Student: The target is Transport and Golgi organization protein 2 from Ogataea: MCILLTSSLHPDYPFILLSNRDEYFSRKTELASFRDESQTQLRPADLAREEHGTWIGVNKAGKVAVLVNFREPYTGDPVGEISRGLIPVMFLESKQPSDIWEKVVGEQTQNFQHVGGFSLLYGELKRRRGNSEGIEPLHILSNRSSKKNTVLKGRATVGLSNSEFEKPWPKVRIGTNVLERTIKSSVAQDWSEELLVQNLFTVLSTPTPESSQWQGLTFSQAFDMFPKSVFIPPVKSDTGSDYYGTRTQTIMLLRKDGYMKFIERNLHSSPNLFEIPQISEYGFQLDGWNS

The starting minibinder is: SKEKEEKKDALLTILYMLRQRAILLAEIFAKMIKTFSKDEREYIKSFADNVSKEFNKVYKEILENPDSEEIKEKLERIKDMIEEAKERFKKR

This is the structural model for those sequences.
Amino acid sequence: MCILLTSSLHPDYPFILLSNRDEYFSRKTELASFRDESQTQLRPADLAREEHGTWIGVNKAGKVAVLVNFREPYTGDPVGEISRGLIPVMFLESKQPSDIWEKVVGEQTQNFQHVGGFSLLYGELKRRRGNSEGIEPLHILSNRSSKKNTVLKGRATVGLSNSEFEKPWPKVRIGTNVLERTIKSSVAQDWSEELLVQNLFTVLSTPTPESSQWQGLTFSQAFDMFPKSVFIPPVKSDTGSDYYGTRTQTIMLLRKDGYMKFIERNLHSSPNLFEIPQISEYGFQLDGWNS
Amino acid sequence: SKEKEEKKDALLTILYMLRQRAILLAEIFAKMIKTFSKDEREYIKSFADNVSKEFNKVYKEILENPDSEEIKEKLERIKDMIEEAKERFKKR
Repeated sequence: MCILLTSSLHPDYPFILLSNRDEYFSRKTELASFRDESQTQLRPADLAREEHGTWIGVNKAGKVAVLVNFREPYTGDPVGEISRGLIPVMFLESKQPSDIWEKVVGEQTQNFQHVGGFSLLYGELKRRRGNSEGIEPLHILSNRSSKKNTVLKGRATVGLSNSEFEKPWPKVRIGTNVLERTIKSSVAQDWSEELLVQNLFTVLSTPTPESSQWQGLTFSQAFDMFPKSVFIPPVKSDTGSDYYGTRTQTIMLLRKDGYMKFIERNLHSSPNLFEIPQISEYGFQLDGWNS
Repeated sequence: SKEKEEKKDALLTILYMLRQRAILLAEIFAKMIKTFSKDEREYIKSFADNVSKEFNKVYKEILENPDSEEIKEKLERIKDMIEEAKERFKKR
């Protein structure tokens, strides 16, 4: 499972994005890095699929893509000939504007008929014309909902998880509320960027309900709690040899001068509960931001 | 036994979440270290050392004897250390 939380509310950061990827700890994953020789596309890779796709990425042209899977009954989903993890990569590699790309990818994939259920937050991080504050809106594409396309049309905070954008799970509302409060506190108390980032990781790292309520749950009981919590504490797999839970946390932080900070906090790469988190930090200027 | 393994797993989950909170707090302290006084830096070092020692003690005991009645007290000690450190630096 995944959740993303994104906001244009902060006056000094026109785009903030937070992401938790929930997964089995043993699933092979490559940490975020620039994926091409020209160092323009920044993303992790899911190595469990031969396509080496992803769930999240950004490029220097300002394209951003974050994918979440739908949680839905087995029946009704074709087992995909096309990996869902390719969809963010296709956008990040495309030279086409978002509206053109959406039409082209729909034609290429026969409207995603052979792809499992997903939602994709995507678009181009561009300064809003006629207003020096904020960014142009971003879009949500899904093959399992009404295809509602536009978010962040002003100062806003939105979230997306494993359900339709219009029918959010409780953790989406919980997460957007906490994110808004965190942003407001950061402004009121004039936090440094470093303090803001650490408090944003705290948003991503706080289970709801409180951690005491996760004690002694079976996997089935924990599974019923996943829609309610931004952070998923480790739950032993049915086989007992692995854990499922929040595994990778990502923050994107765009400054109003167009400088992007991308920070990945990888909590696990194996069934070891007490690995030391691996933290990777990247920074780059978005192309054409001041033009 | 299955019951013993389930108790171990529950205790490890509690310890995991306490460790997560401690790591996040330590990362905040590391970002702010240049702004701290000598007394504050000494406190942070002592906090880091003490939490690490208590974590290792509890972790070992959970693995070796999850039925030990001392585990709950040790987990509460770690929780108290984290909360004390948070409150000391709350206004920064």

Tutor: All the structures and binding effects we discuss are inferred by computation, not observed.

Student: The first variant combines E5K, R19Q, F55L and Y59R. Binder Glu5 grazes target Lys236, while Arg19, Phe55 and Tyr59 lean on target Phe274, Arg19 also hydrogen-bonding to the backbone of Phe274 and Glu275. Does it lose predicted affinity?

Tutor: Yes, a great deal, and no reliable bound structure emerges. Disturbing the cover around Phe274 may be responsible, though no substitution is isolated. The start remains the working design.

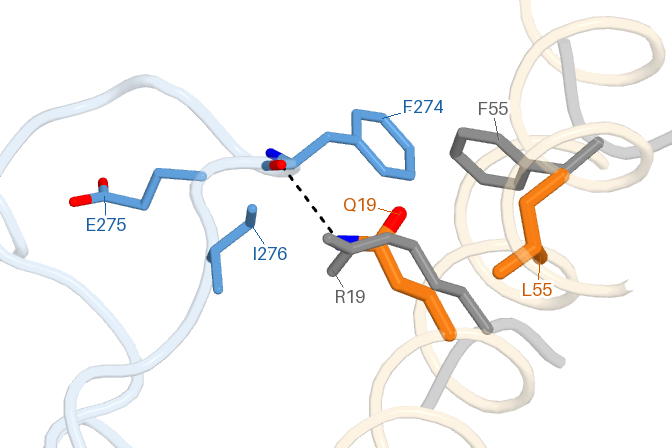
R19Q and F55L near target Phe274, Glu275 and Ile276, with old side chains gray, new ones orange and target residues blue. Each close-up shows one of several predicted models, with close polar atoms joined by dashes; some don't hold up in repeat predictions, and the text doesn't count them.

Student: Binder Leu12 rests on target Leu273 and Phe274, Leu24 on Phe201 and Arg265, and Glu27 forms a salt bridge with Arg265. If the binder carried L12M, L24A, E27K and F55L, would predicted binding get stronger?

Tutor: No, it would weaken sharply, with the pose uncertain. A lysine facing the target's arginine could add repulsion to lost packing.

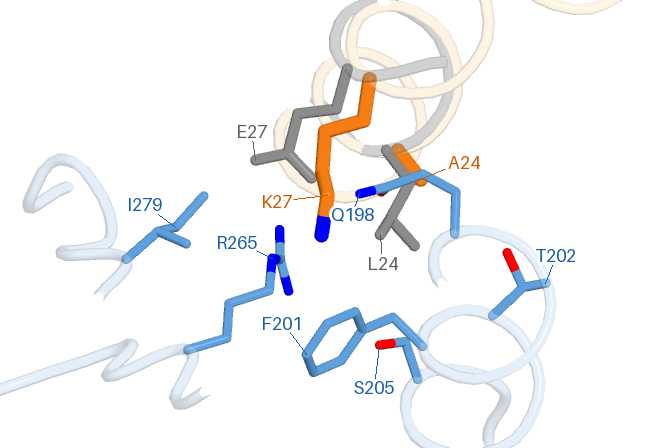
E27K and L24A, laid onto the earlier pose, near target Phe201 and Arg265.

Student: Give me a call on L24N alone, replacing that leucine against target Phe201 and Arg265: keep, cut, or indifferent?

Tutor: Cut; predicted binding worsens greatly, without a trustworthy pose. In these surroundings, a polar amide probably cannot repay the lost hydrophobic contact.

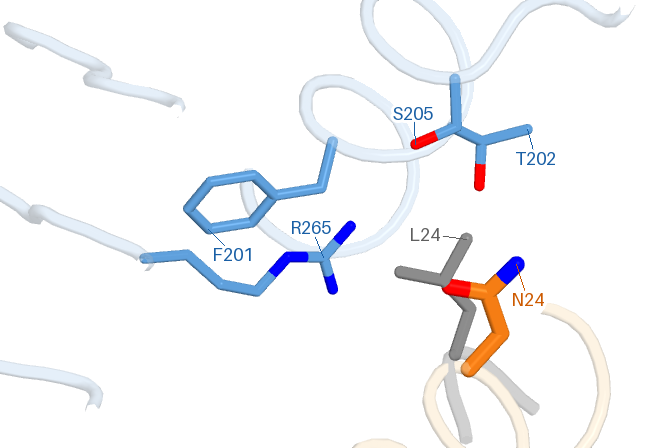
L24N near target Phe201, Thr202, Ser205 and Arg265.

Student: The binder's last residue, Arg92, only brushes target Leu195. Might R92D be expected to bind more poorly?

Tutor: Yes, poorer binding is expected. Asp92 skims target Gln189, while binder Arg19 loses its bond to Glu275, Ile23 leaves Pro277 and Leu24 leaves Arg265. The charge reversal may shift the binder, but local contacts don't explain how.

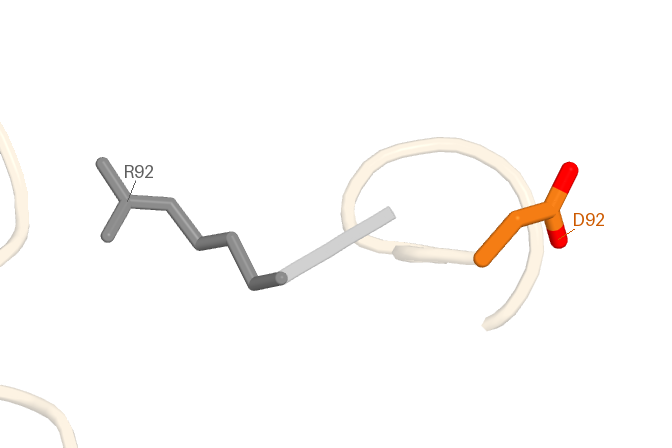
R92D, with the old binder laid onto the new pose and no target residue close enough to draw.

Student: Ala10, in the binder's first helix, lightly touches target Gln215 and Gly216. Should A10G be avoided?

Tutor: No, it boosts predicted binding and gives us a new working design. Gly10 has the same faint contacts, so they don't explain the gain, and glycine usually destabilizes a helix.

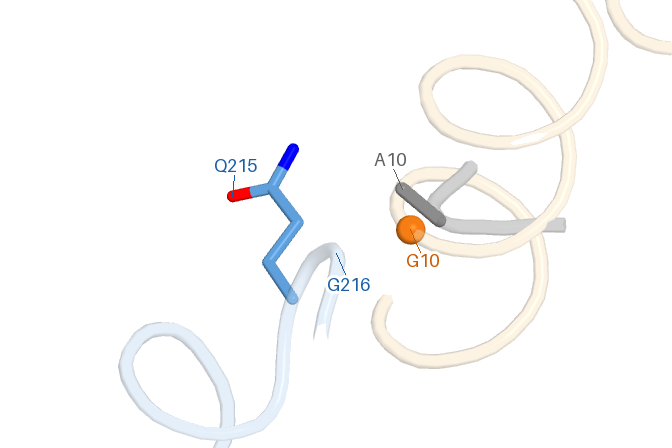
A10G beside target Gln215 and Gly216.

Student: Binder Leu11 grazes target Gln215, and Ile14 sits against it. Leu15 brushes Phe274, and Gln20 brushes Phe231, Arg265 and Leu267. Is predicted binding worse or better with L11F, I14L, L15I and Q20M?

Tutor: Neither; it is about unchanged, so the working design stays. Leu14 adds target Ser211 and Ser212, Ile15 settles on Phe274, Met20 on Leu267 and Pro277, and Thr13 on Trp214. More contact need not mean a better design.

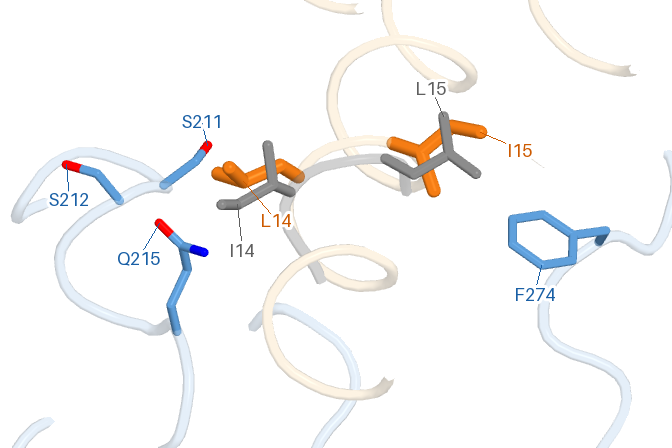
I14L and L15I with target Ser211, Ser212, Gln215 and Phe274.

Student: Binder Thr13 skims target Trp214 and its neighbors, Met17 nestles among Pro207, Ser211, Phe231 and Pro233, and Arg19 and Glu27 make the polar links I described. Does the T13V, M17S, R19E, E27M variant lose predicted affinity?

Tutor: Yes, heavily, and its placement is unreliable. Serine likely underfills methionine's niche, and glutamate cannot donate arginine's hydrogen bonds, but their effects can't be separated.

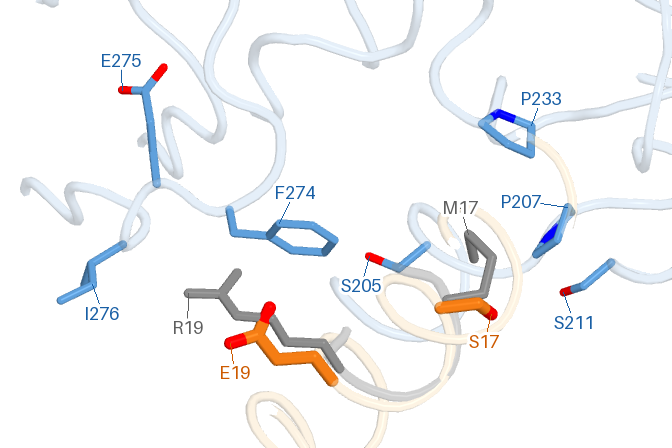
M17S and R19E, laid onto the earlier pose, near target Pro207, Pro233, Phe274 and Glu275.

Student: Binder Asp9 forms a salt bridge with target Lys236, and Leu15 lies at the edge of Phe274. With D9E and L15F, would predicted binding get stronger?

Tutor: No, it would weaken greatly, leaving no dependable pose. The charge survives, so glutamate's extra length or phenylalanine's bulk may be at fault.

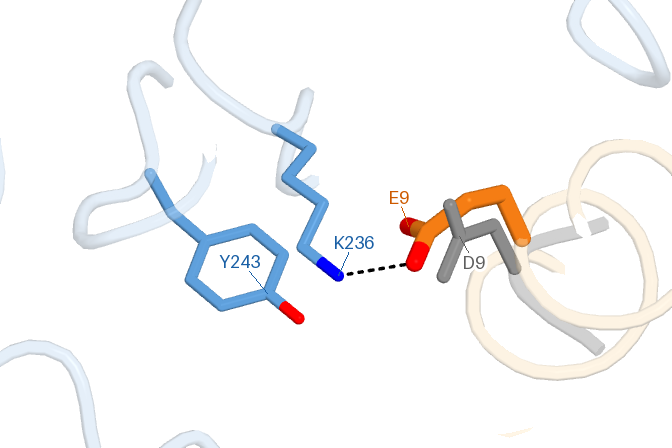
D9E near target Lys236 and Tyr243.

Student: Binder Tyr16 lies among target Phe231, Pro234, His268, Leu273 and Phe274, hydrogen-bonding to His268. Gly10 and Ile14 adjoin Gln215, and Met17 fills its niche. Your call on G10S, I14Y, Y16F and M17F?

Tutor: Cut; predicted binding is far worse and the pose doubtful. Phe16 lacks the hydroxyl for His268, and the new rings at 14 and 17 could crowd the interface.

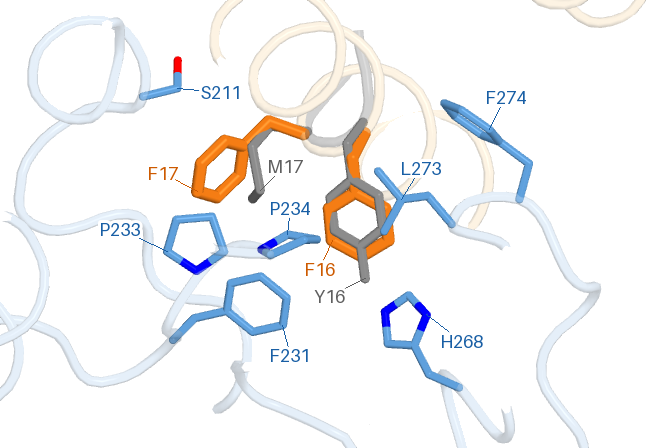
Y16F and M17F with target Phe231, Pro233, His268 and Phe274.

Student: Might L12I with Y16Q be expected to bind more poorly? Both original residues touch target Leu273 and Phe274.

Tutor: Yes, much more poorly, with no convincing complex. Glutamine can hydrogen-bond but presumably cannot fill the space of a ring, and isoleucine may fit differently too.

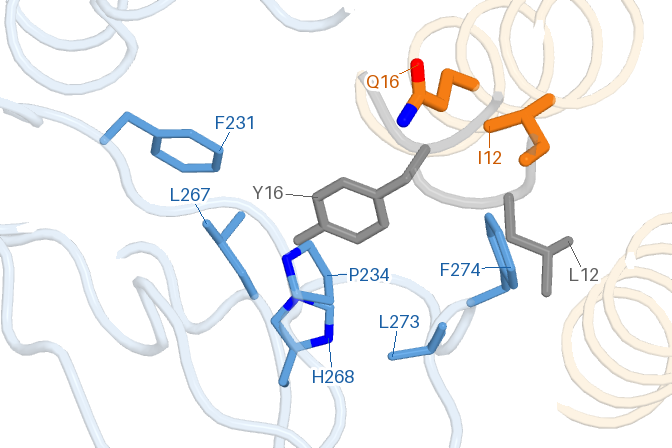
Y16Q and L12I near target Phe231, His268, Leu273 and Phe274.

Student: Binder Ile28 rests on target Gln198, and Lys31 grazes Glu194, Gln198 and Glu281. Should I28L and K31W, combined with G10T and Y16T at the sites we've covered, be avoided?

Tutor: Yes, predicted binding drops steeply and the pose is unresolved. Every variant replacing Tyr16 fares badly, suggesting that both ring and hydroxyl matter, though other substitutions always come along.

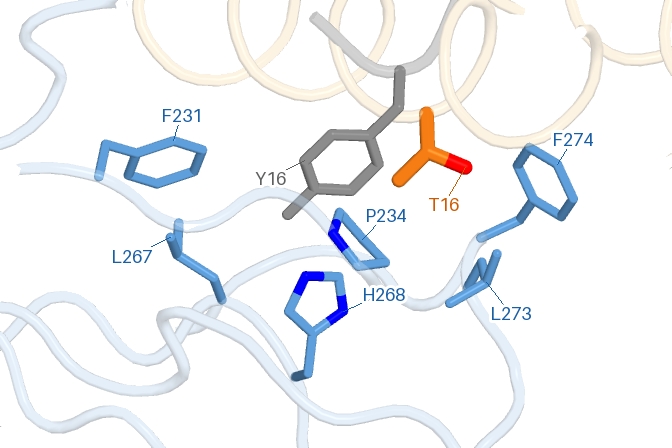
Y16T among target Phe231, Pro234, His268 and Phe274.

Student: L24N comes up again, now with Gly10 in the binder. Is predicted binding worse or better without the leucine beside target Phe201?

Tutor: Far worse, again with no credible pose. Gly10 apparently does nothing to accommodate the amide.

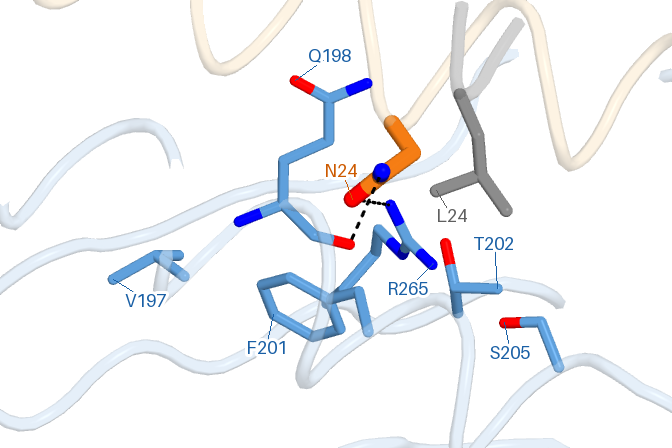
L24N near target Gln198, Phe201, Ser205 and Arg265.

Student: Binder Gln20 makes only glancing contact with target Phe231, Arg265 and Leu267. Does Q20Y lose predicted affinity?

Tutor: Yes, even though Tyr20 presses on target Ser205 and Leu267 and hydrogen-bonds to Gln249 and Arg265. Those contacts don't explain the loss; perhaps the rigid ring fits only with strain.

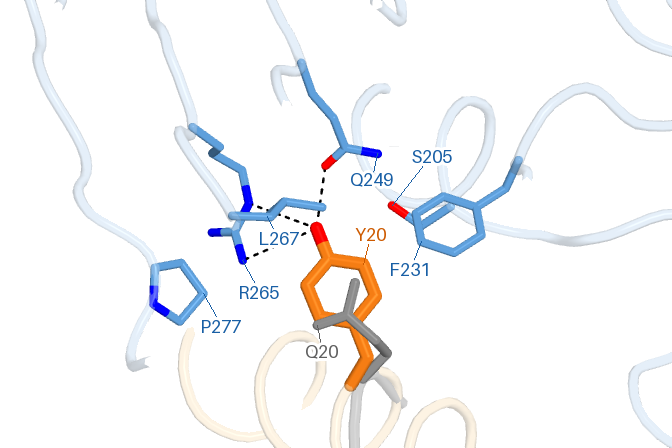
Q20Y with target Ser205, Gln249, Arg265 and Leu267.

Student: Binder Lys31 hovers by target Glu194, Gln198 and Glu281, and Phe55, in the second helix, contacts Phe274. With K31A and F55H, would predicted binding get stronger?

Tutor: Yes, much stronger, and this becomes the working design. Ala31 tucks against target Glu194 and Leu195, and His55 retains Phe274. Binder Glu27 gains Gln198, and Met32 gains Leu195. A short side chain may let the helices approach more closely, but either substitution could deserve the credit.

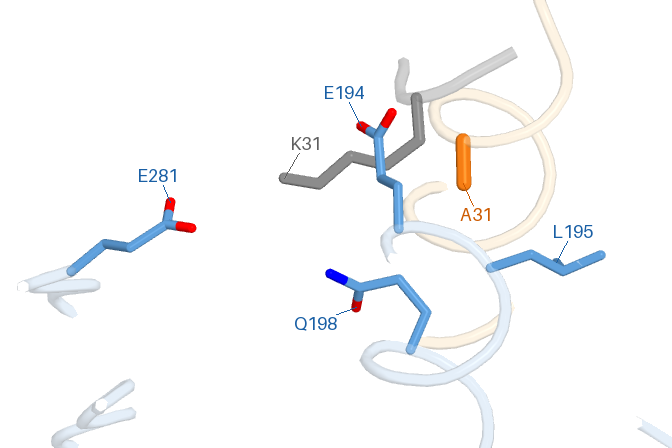
K31A near target Glu194, Leu195, Gln198 and Glu281.

Student: Binder Gln20 now hydrogen-bonds to target Arg265, Leu24 touches Phe201, Glu27 touches Gln198, and Ser52 has no consistent partner. What is your call on Q20L, L24N, E27G and S52K?

Tutor: Keep; predicted binding improves, and the working design takes them all. Leu20 lies against target Ser205 and Phe231, while Asn24 hydrogen-bonds to Ser205 and Arg265. Gly27 just grazes Gln198, and Lys52 has no lasting contact. Binder Ile28 gains Leu195, though Leu12 loses Phe274 and Met17 loses Pro207.

Asn24 fares badly alone, so context seems decisive. Perhaps Leu20 supplies the hydrophobic contact while Asn24 takes over the bond to Arg265.

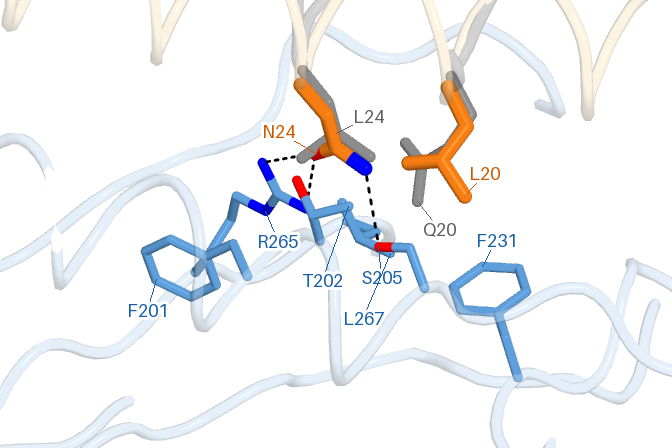
L24N and Q20L with target Phe201, Ser205, Phe231 and Arg265.

Student: Binder Met32 touches target Leu195, and His55 touches Phe274. Might M32F with H55R be expected to bind more poorly?

Tutor: Yes, poorer binding is expected, so neither is kept. Both retain their partners, but binder Ile23 loses Pro277 and Ile28 loses Leu195. Extra bulk may nudge the first helix away.

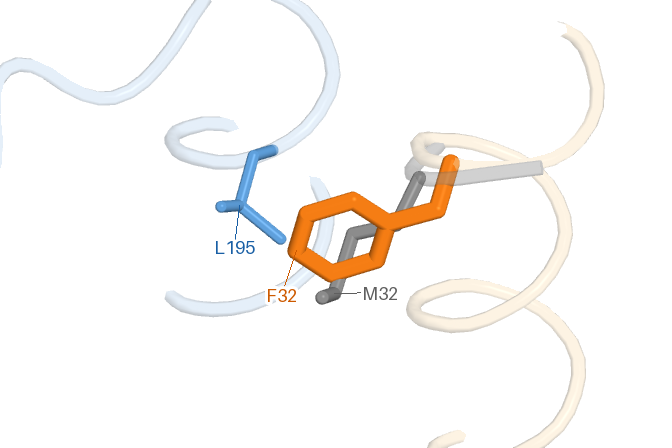
M32F beside target Leu195.

Student: Gly10 still skims target Gln215 and Gly216. Should the reversal, G10A, be avoided?

Tutor: Not necessarily; it's predicted to be about neutral, and Gly10 stays. Ala10 rests on Gln215, so glycine's earlier advantage seems to depend on the rest of the binder.

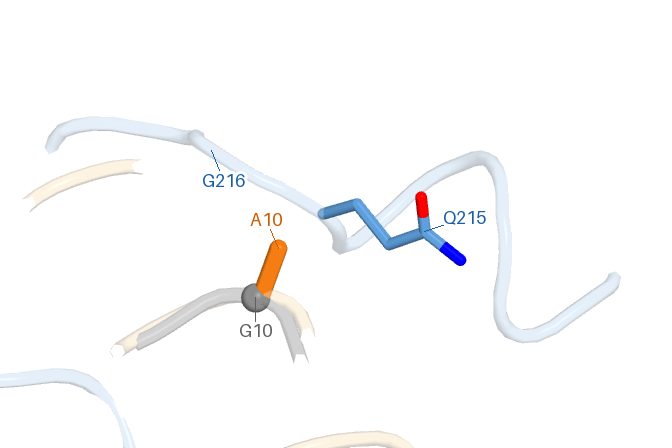
G10A beside target Gln215 and Gly216.

Student: Which design is best overall?

Tutor: The one carrying A10G, Q20L, L24N, E27G, K31A, S52K and F55H. It is predicted to bind far better than the start, with a confidently modelled interface: SKEKEEKKDGLLTILYMLRLRAINLAGIFAAMIKTFSKDEREYIKSFADNVKKEHNKVYKEILENPDSEEIKEKLERIKDMIEEAKERFKKR

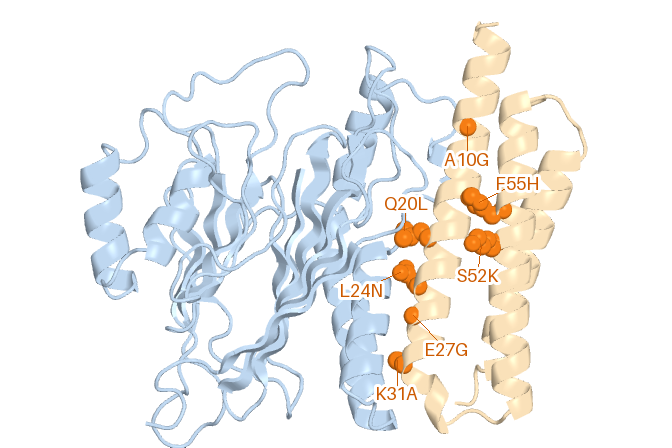
The final complex, with the target pale blue, the binder pale orange and side chains differing from the start as orange spheres.

Student: What does this target want from a binder?

Tutor: The predictions favor a long helix with Tyr16 in the hydrophobic pocket by target His268 and Met17 against Phe231 and Pro233. Binder Leu15, Arg19, His55 and Tyr59 surround target Phe274, with Arg19 bonding to the backbone and Leu12 covering nearby Leu273. Acidic Glu5 and Asp9 meet target Lys236.

Further along, they favor aliphatic Leu20, polar Asn24 and tiny Gly27 as a set, Ile23 on target Pro277, and Ile28, small Ala31 and Met32 around target Leu195. Position 10 accepts glycine or alanine.

They disfavor tyrosine at 20, aspartate at 92 and asparagine at 24 without its accompanying substitutions. Less certainly, since the evidence comes from combinations, they argue against replacing Tyr16, Met17 or Arg19, or enlarging residues 32 and 55.